Editing a minibinder against an SRPBCC family protein

The target is an SRPBCC family protein from Actinomycetes, possibly a single domain of it: MATECSRRVVIDAPSDDVWRVLADVERMPEWTASMTSARIVEGTATGAGVGLGLAVEIEQPRMPAMVWTVDELTPGRHFRWVATKSGVTTYGDHWVEPIDDGSRTAVRLGIRHTGPLASLVGALTLRRTARYVDLEAEGLKARCEAVAER

The starting binder has 71 residues: MENRYGLSEEDMKIVRERQDIGFVKLTEAVKKRYAGTISDEEVDEFFADPDIRYLAYTFLYDVIYDNEFKN

Folding the sequences together gives this model.
């Protein structure tokens, strides 16, 4: 079904470092070409992380601007945020798992649409959504590995 | 619509014209595909949202380019 896509990437950095980069949501446009801006509109980021109810307005090329609100959080391991438009609810998931005795990290990024017209929105955006998930995964890997080499 | 593929202004005019035609065809196909689940009026309301129209037109641009101009 065209209502989901995801990408897994392995990053040569410890998971605490990967989480710190990923959860600093206002800086996402610095490392992914899939976003042109990210601005907190509700709530406060604490330390270098996300909190439940944090709402971020994200602009992406050739997509409407959307407000994403954090609705699931397991610090250092997972956060999900949600956006709704025209009866379609979209979830963005970010899973972070230490691997290889903590020397590397597996990240999975996922997008999922729900609602009566979810498959239509998925079909209209499939090519773009898949590319943007890839850009996010590639950018995160590059940023985290560059920081680790400092 | 942004000229993402580097087409001539003449070709972009063709793209815009075909997008308008394609949007009508897309709307009709969606009404048939979701008949009995979603009313024609609900489909029309969905596509009346400017953000949804933008997504539809962007999708059509890629389809038109792939079918008419890409080699």
């Amino acid at each position: 079904m065209a209502t989901e896509c995801s990408r897994r990437v392995v990053i040569d950095a410890p998971s605490d470092d990967v989480w710190r980069v990923l959860a600093d949501v206002e800086r996402m446009p610095e490392w992914t070409a899939s976003m042109t801006s990210a601005r907190i509109v509700e709530g406060t980021a604490t330390g270098a992380g996300v909190g439940l109810g944090l709402a971020v307005e994200i602009e992406q090329p050739r997509m409407p601007a959307m407000v994403w609100t954090v609705d699931e959080l397991t610090p250092g391991r997972h956060f999900r945020w949600v956006a709704t438009k025209s009866g379609v609810t979209t979830y963005g998931d970010h899973w972070v798992e230490p691997i290889d005795d903590g020397s590397r990290t597996a990240v999975r990024l996922g997008i999922r649409h729900t609602g009566p017209l979810a498959s239509l929105v998925g079909a209209l955006t499939l090519r773009r959504t898949a590319r943007y998930v890839d850009l996010e995964a590639e950018g995160l890997k590059a940023r985290c590995e560059a920081v680790a080499e400092r | 619509m942004e000229n993402r593929y580097g087409l001539s202004e003449e070709d972009m005019k063709i793209v815009r014209e075909r997008q308008d035609i394609g949007f009508v065809k897309l709307t009709e196909a969606v009404k048939k595909r979701y008949a009995g689940t979603i009313s024609d009026e609900e489909v029309d309301e969905f596509f009346a949202d400017p953000d949804i129209r933008y997504l539809a037109y962007t999708f059509l641009y890629d389809v038109i380019y792939d079918n008419e101009f890409k080699n």

The site on the target combines a largely hydrophobic stretch, running from loop residues P116 and L117 along a helix to R127 and R128, with the neighbouring segments R62 to A65 and K85 to V88. All structures and effects on binding described here are computed, not measured. Each mutant is made from and compared with the incumbent, the best design so far, and edits always refer to the binder.

1. Problem: Binder F59, in helix 3, rests against target L124. After F59M, does predicted binding go down? Solution: No, it stays about level, and the incumbent remains. Methionine only grazes target L124 and R128. A salt bridge forms between binder D62 and target R62 as one between binder D66 and target R127 disappears, so gains may offset losses.

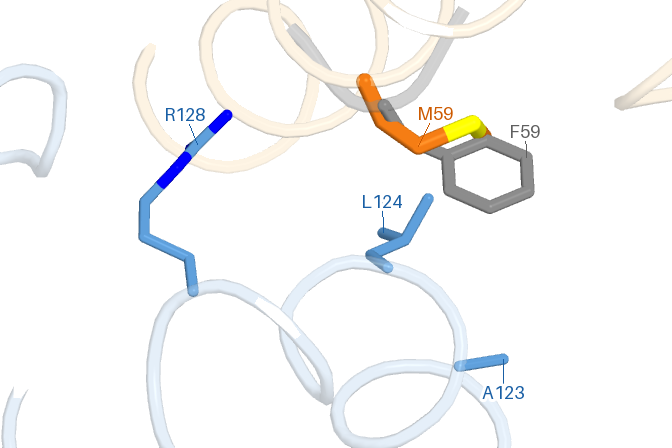
F59M beside target A123, L124 and R128, with the old side chain gray, the new one orange and target residues blue. Throughout, dashed lines are the polar contacts of just the one model drawn; the description keeps to bonds found in a majority of the models.

2. Problem: In helix 3, binder D51 touches target P64 and forms a salt bridge with K85, while binder T58 meets target R128. Does D51I+T58W enhance binding? Solution: No, it reduces predicted binding. Isoleucine still touches both partners but cannot pair with the lysine's charge, and tryptophan lies against target R62 and R128. The lost salt bridge is a plausible cause, though neither edit is tested alone.

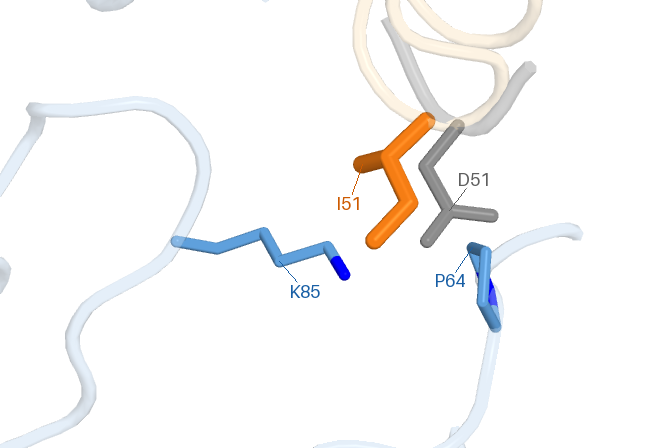
D51I beside target P64 and K85.

3. Problem: Binder Y34, in helix 1, hydrogen-bonds to target S119, and binder F46, in helix 2, nestles among target S86, L117, L120 and V121. Would Y34R+F46M hurt how the binder sticks? Solution: Yes, it is predicted to hurt badly. The mutant cannot be placed reliably on the target. Removing two aromatic rings may undermine its hold on this hydrophobic patch.

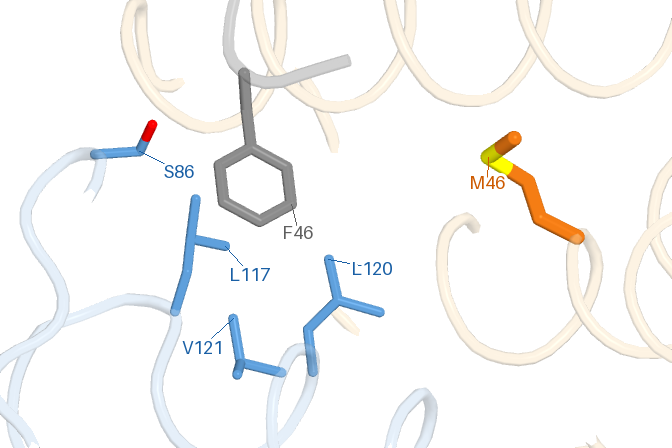
F46M, laid onto the incumbent's pose, with target S86, L117, L120 and V121.

4. Problem: Binder Y34 bonds to target S119, and binder T58 contacts target R128. After Y34M+T58D, does predicted binding go down? Solution: Yes, sharply. No trustworthy arrangement emerges, so contacts cannot explain the drop. Methionine lacks tyrosine's hydroxyl, but the new aspartate could also be responsible.

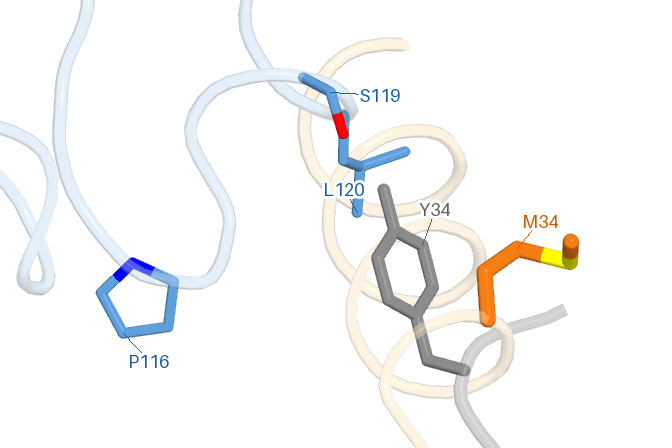
Y34M, laid onto the incumbent's pose, with target P116, S119 and L120.

5. Problem: In helix 3, binder F59 leans on target L124, and binder D62 just brushes target R127. Does F59M+D62A enhance binding? Solution: No, it reduces modelled binding. Methionine contacts target L124, alanine has no lasting partner, and binder D66 loses its salt bridge. Since F59M alone is about neutral, D62A is the likely cost, perhaps because it rules out the compensating bridge to target R62.

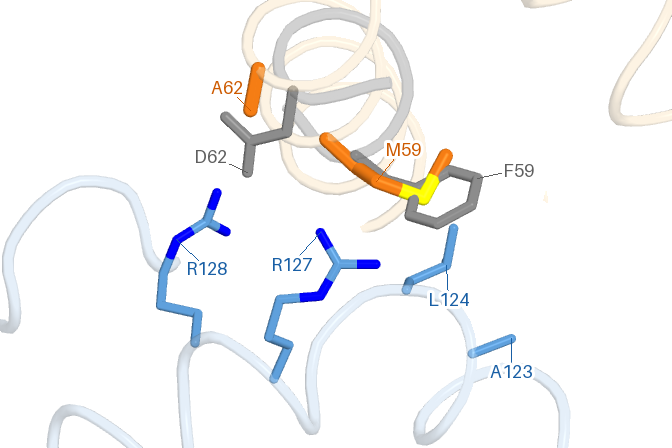
F59M+D62A beside target A123, L124, R127 and R128.

6. Problem: Binder R4, in a loop, lies against the likewise positive target R62, and binder F59 touches target L124. Would R4Y+F59W hurt binding? Solution: No, it is predicted to help, and this mutant becomes the incumbent. Both new residues keep those partners, binder Y54 reaches target P64, and binder D62 pairs with target R62. Relief of charge repulsion and a broader ring over the leucine may both contribute.

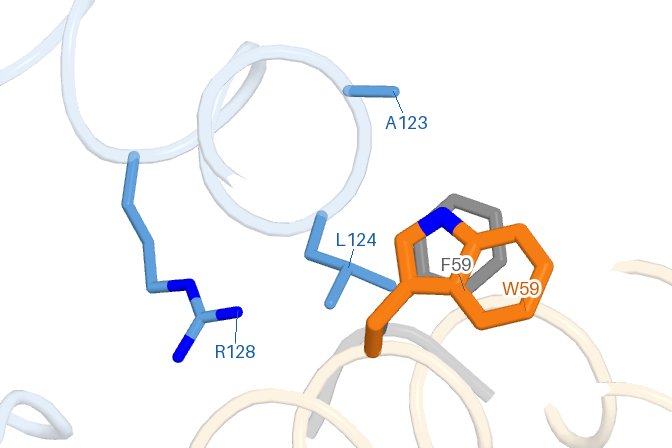
F59W beside target A123, L124 and R128.

7. Problem: Binder Y54, in helix 3, covers target R62, M63 and P64. After Y54G, does predicted binding fall? Solution: No, it stays about level, and the incumbent keeps Y54. Glycine makes no stable contact, and the binder also loses a hydrogen bond to target R128 and the bridge to target R62. The contacts do not explain why this costs so little.

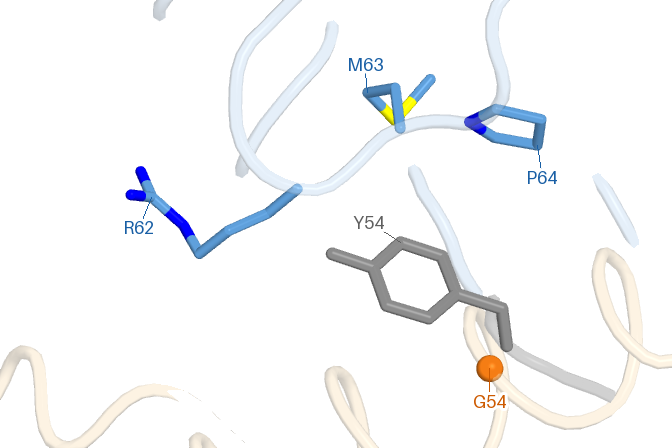
Y54G beside target R62, M63 and P64.

8. Problem: Binder Y34 touches target L117 and bonds to S119, while binder A56, in helix 3, scarcely reaches target L124. Does Y34F+A56R enhance binding? Solution: No, it greatly reduces predicted binding. Phenylalanine meets target M1, S119 and L120 without the hydrogen bond, arginine only skims target L124, and binder D49 loses its bridge to target K85. The missing hydroxyl, a bulky charge beside a leucine, or both may be to blame.

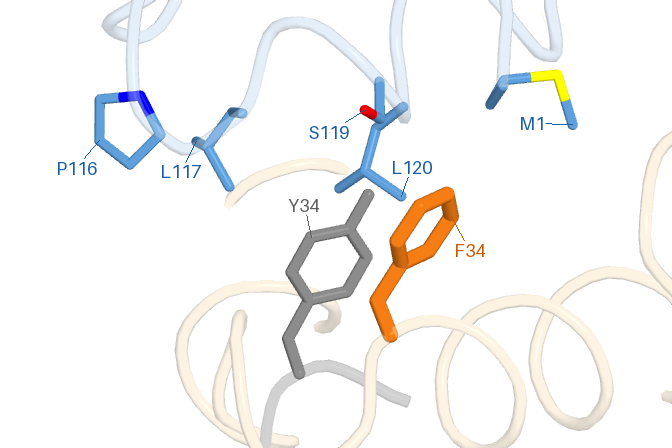
Y34F beside target M1, P116, L117, S119 and L120.

9. Problem: Binder E42, in helix 2, has no consistent partner on the target. Would E42Y hurt how the binder sticks? Solution: No, it is expected to help, and the edit is carried forward. Tyrosine settles against target P116 and L117, although binder D49 loses its salt bridge. An aromatic ring probably suits this nonpolar loop better than a carboxylate does.

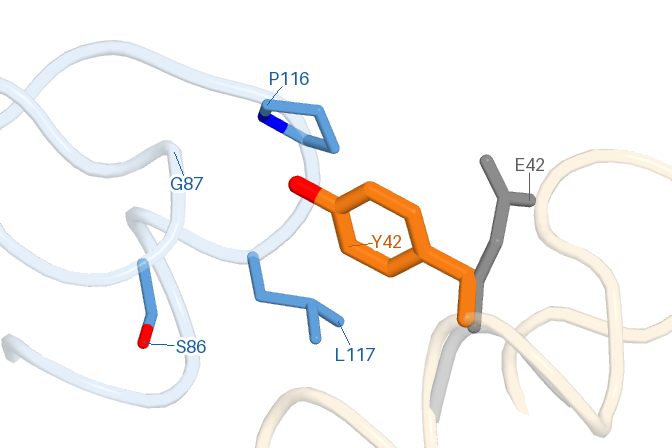
E42Y beside target S86, G87, P116 and L117.

10. Problem: Binder F46 sits among target S86, L117, L120 and V121. After F46S, does predicted binding go down? Solution: Yes, steeply, and no reliable bound position is found. Small, polar serine presumably leaves the hydrophobic patch unfilled, which points to F46 as an anchor.

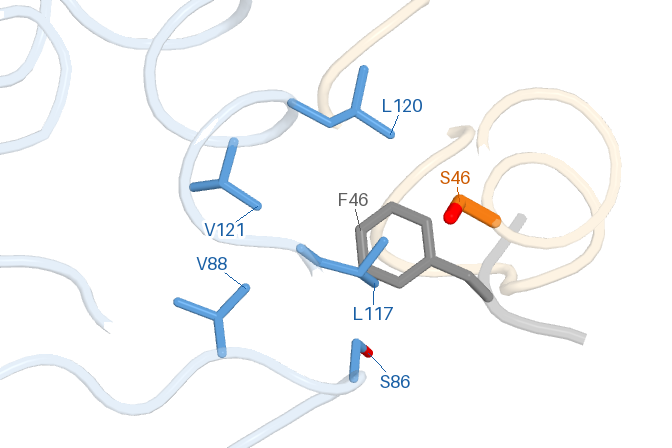
F46S beside target S86, V88, L117, L120 and V121.

11. Problem: Binder I38, in a loop, contacts target P116 and L117, and binder A56 grazes target L124. Does I38L+A56E enhance binding? Solution: No, computed binding is much weaker. Leucine keeps both loop contacts, while glutamate hardly reaches target L124 and binder V30 leaves target L120. A charge beside a hydrophobic surface is a reasonable suspect, but the edits are not separated.

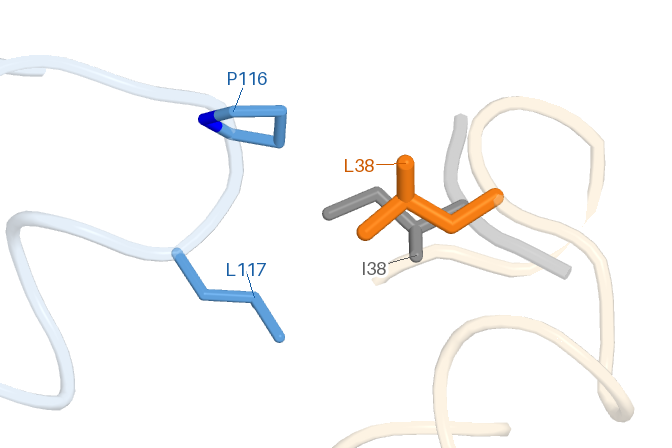
I38L beside target P116 and L117.

12. Problem: Binder F47, in helix 2, rests on target L120. Would F47L hurt binding? Solution: No, little effect is predicted, and the incumbent stands. Leucine only brushes target L120, while binder F46 gains contact with target V88. The ring at position 47 seems peripheral.

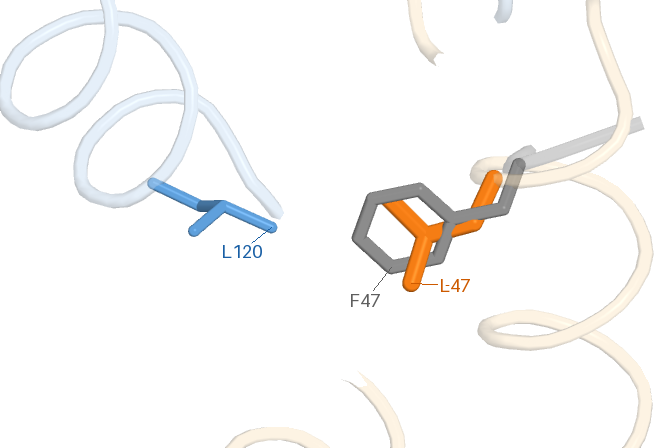
F47L beside target L120.

13. Problem: Binder Y42 lies on target P116 and L117, and binder W59 on target L124. After Y42R+W59Y, does predicted binding drop? Solution: Yes, it drops. Arginine trades the loop contacts for a hydrogen bond to the backbone of target S86, while the new tyrosine still meets target L124. One polar bond may not repay the lost nonpolar coverage.

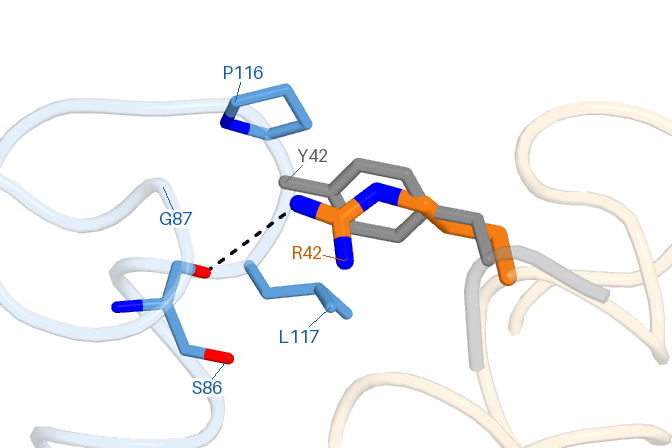
Y42R beside target S86, G87, P116 and L117.

14. Problem: Again, binder Y42 covers target P116 and L117, and binder W59 covers target L124. Does Y42E+W59I enhance binding? Solution: No, it reduces predicted binding. Isoleucine retains the leucine contact, but glutamate finds no regular partner. Undoing E42Y probably accounts for some of the loss, and the share of W59I is unknown.

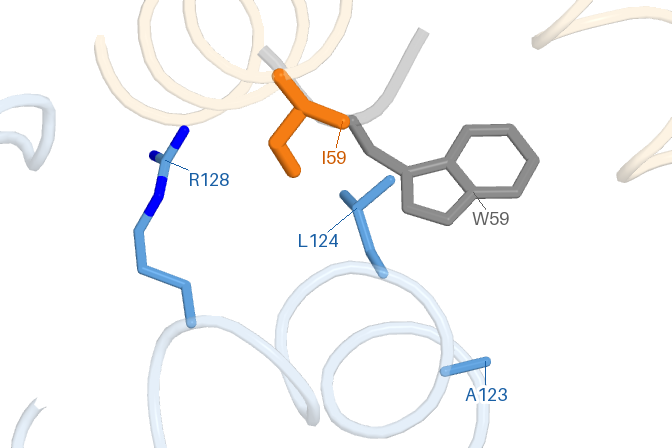
W59I beside target A123, L124 and R128.

15. Problem: Binder I38 touches target P116 and L117, and binder A56 lies just within reach of target L124. Would I38H+A56L hurt how the binder sticks? Solution: Yes, it is predicted to hurt severely. Histidine keeps only target P116, leucine presses on target L124, and binder F46 loses target L120. Extra bulk at position 56, even uncharged, may shift the binder, though histidine could contribute.

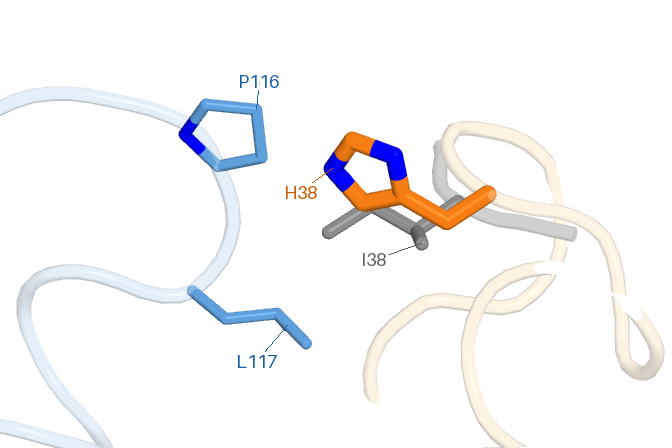
I38H beside target P116 and L117.

16. Problem: Binder I38 contacts target P116 and L117, while binder L55, in helix 3, contacts target M63, P64 and T125. After I38V+L55I, does predicted binding go down? Solution: No, it goes up, and both edits join the incumbent. Valine touches only target P116, and isoleucine exchanges target M63 for L124. Binder Y34 gains hydrogen bonds to target S119 and the backbone of L120, suggesting that small changes in shape let the binder seat better along the target helix.

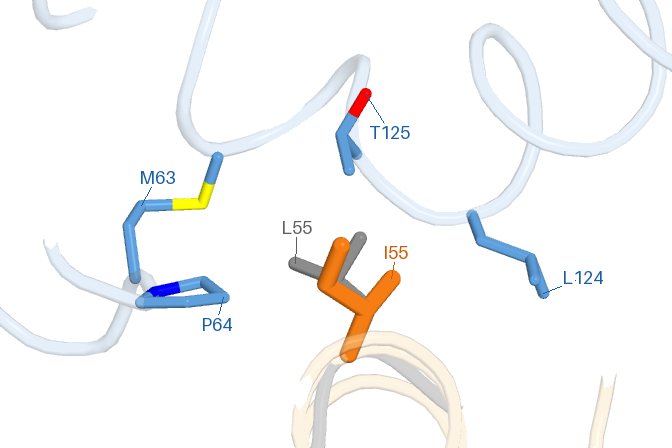
L55I beside target M63, P64, L124 and T125.

17. Problem: Binder F46 fits against target S86, L117, L120 and V121. Does F46W enhance binding? Solution: No, it reduces modelled binding. Tryptophan keeps those partners and adds a hydrogen bond to the backbone of target S86, while binder I52 loses target K85. The contacts offer little explanation, but the larger ring may fit less comfortably.

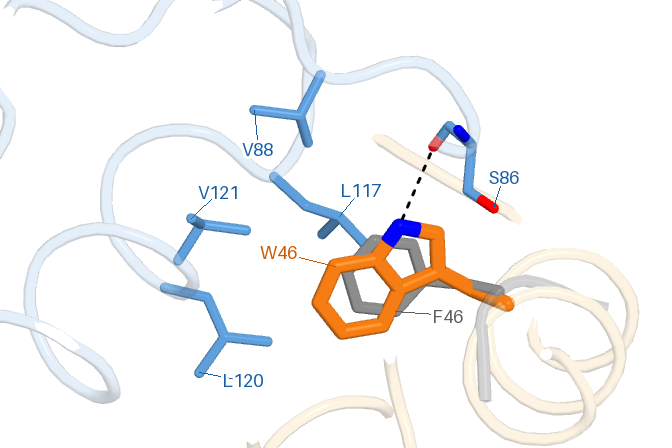
F46W beside target S86, V88, L117, L120 and V121.

The best design carries R4Y+I38V+E42Y+L55I+F59W and is predicted to bind far better than the start, with a confidently modelled interface: MENYYGLSEEDMKIVRERQDIGFVKLTEAVKKRYAGTVSDEYVDEFFADPDIRYIAYTWLYDVIYDNEFKN

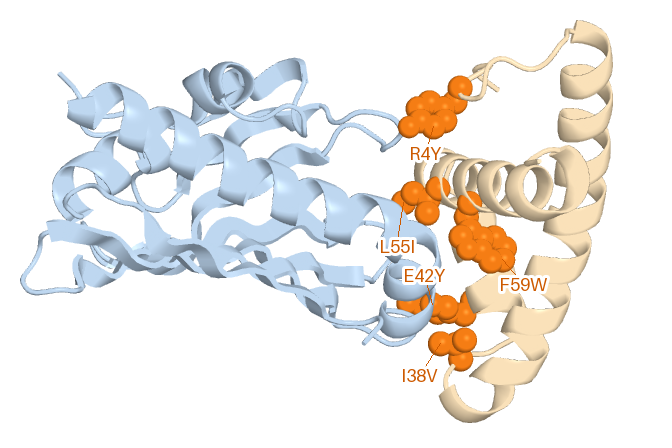
The final complex, with the target pale blue, the binder pale orange and side chains that differ from the start as orange spheres.

The predictions favor a binder that covers the target's hydrophobic stretch with well-fitted side chains. On the binder, that means phenylalanine at 46 against target L117, L120 and V121, tyrosine at 42 beside target L117, and probably tyrosine at 34 for its ring and hydroxyl. Binder V38 with I55, and Y4 with W59, are favored as pairs, whereas positions 47 and 54 tolerate the smaller residues tried. Around this core, acidic binder residues D51, D62 and D66 complement target K85, R62, R127 and R128.

The predictions disfavor serine or tryptophan at binder position 46. On evidence from paired edits, they also argue against replacing Y34, placing a charge at 42, removing the acids at 51 or 62, and putting anything bulky in place of A56.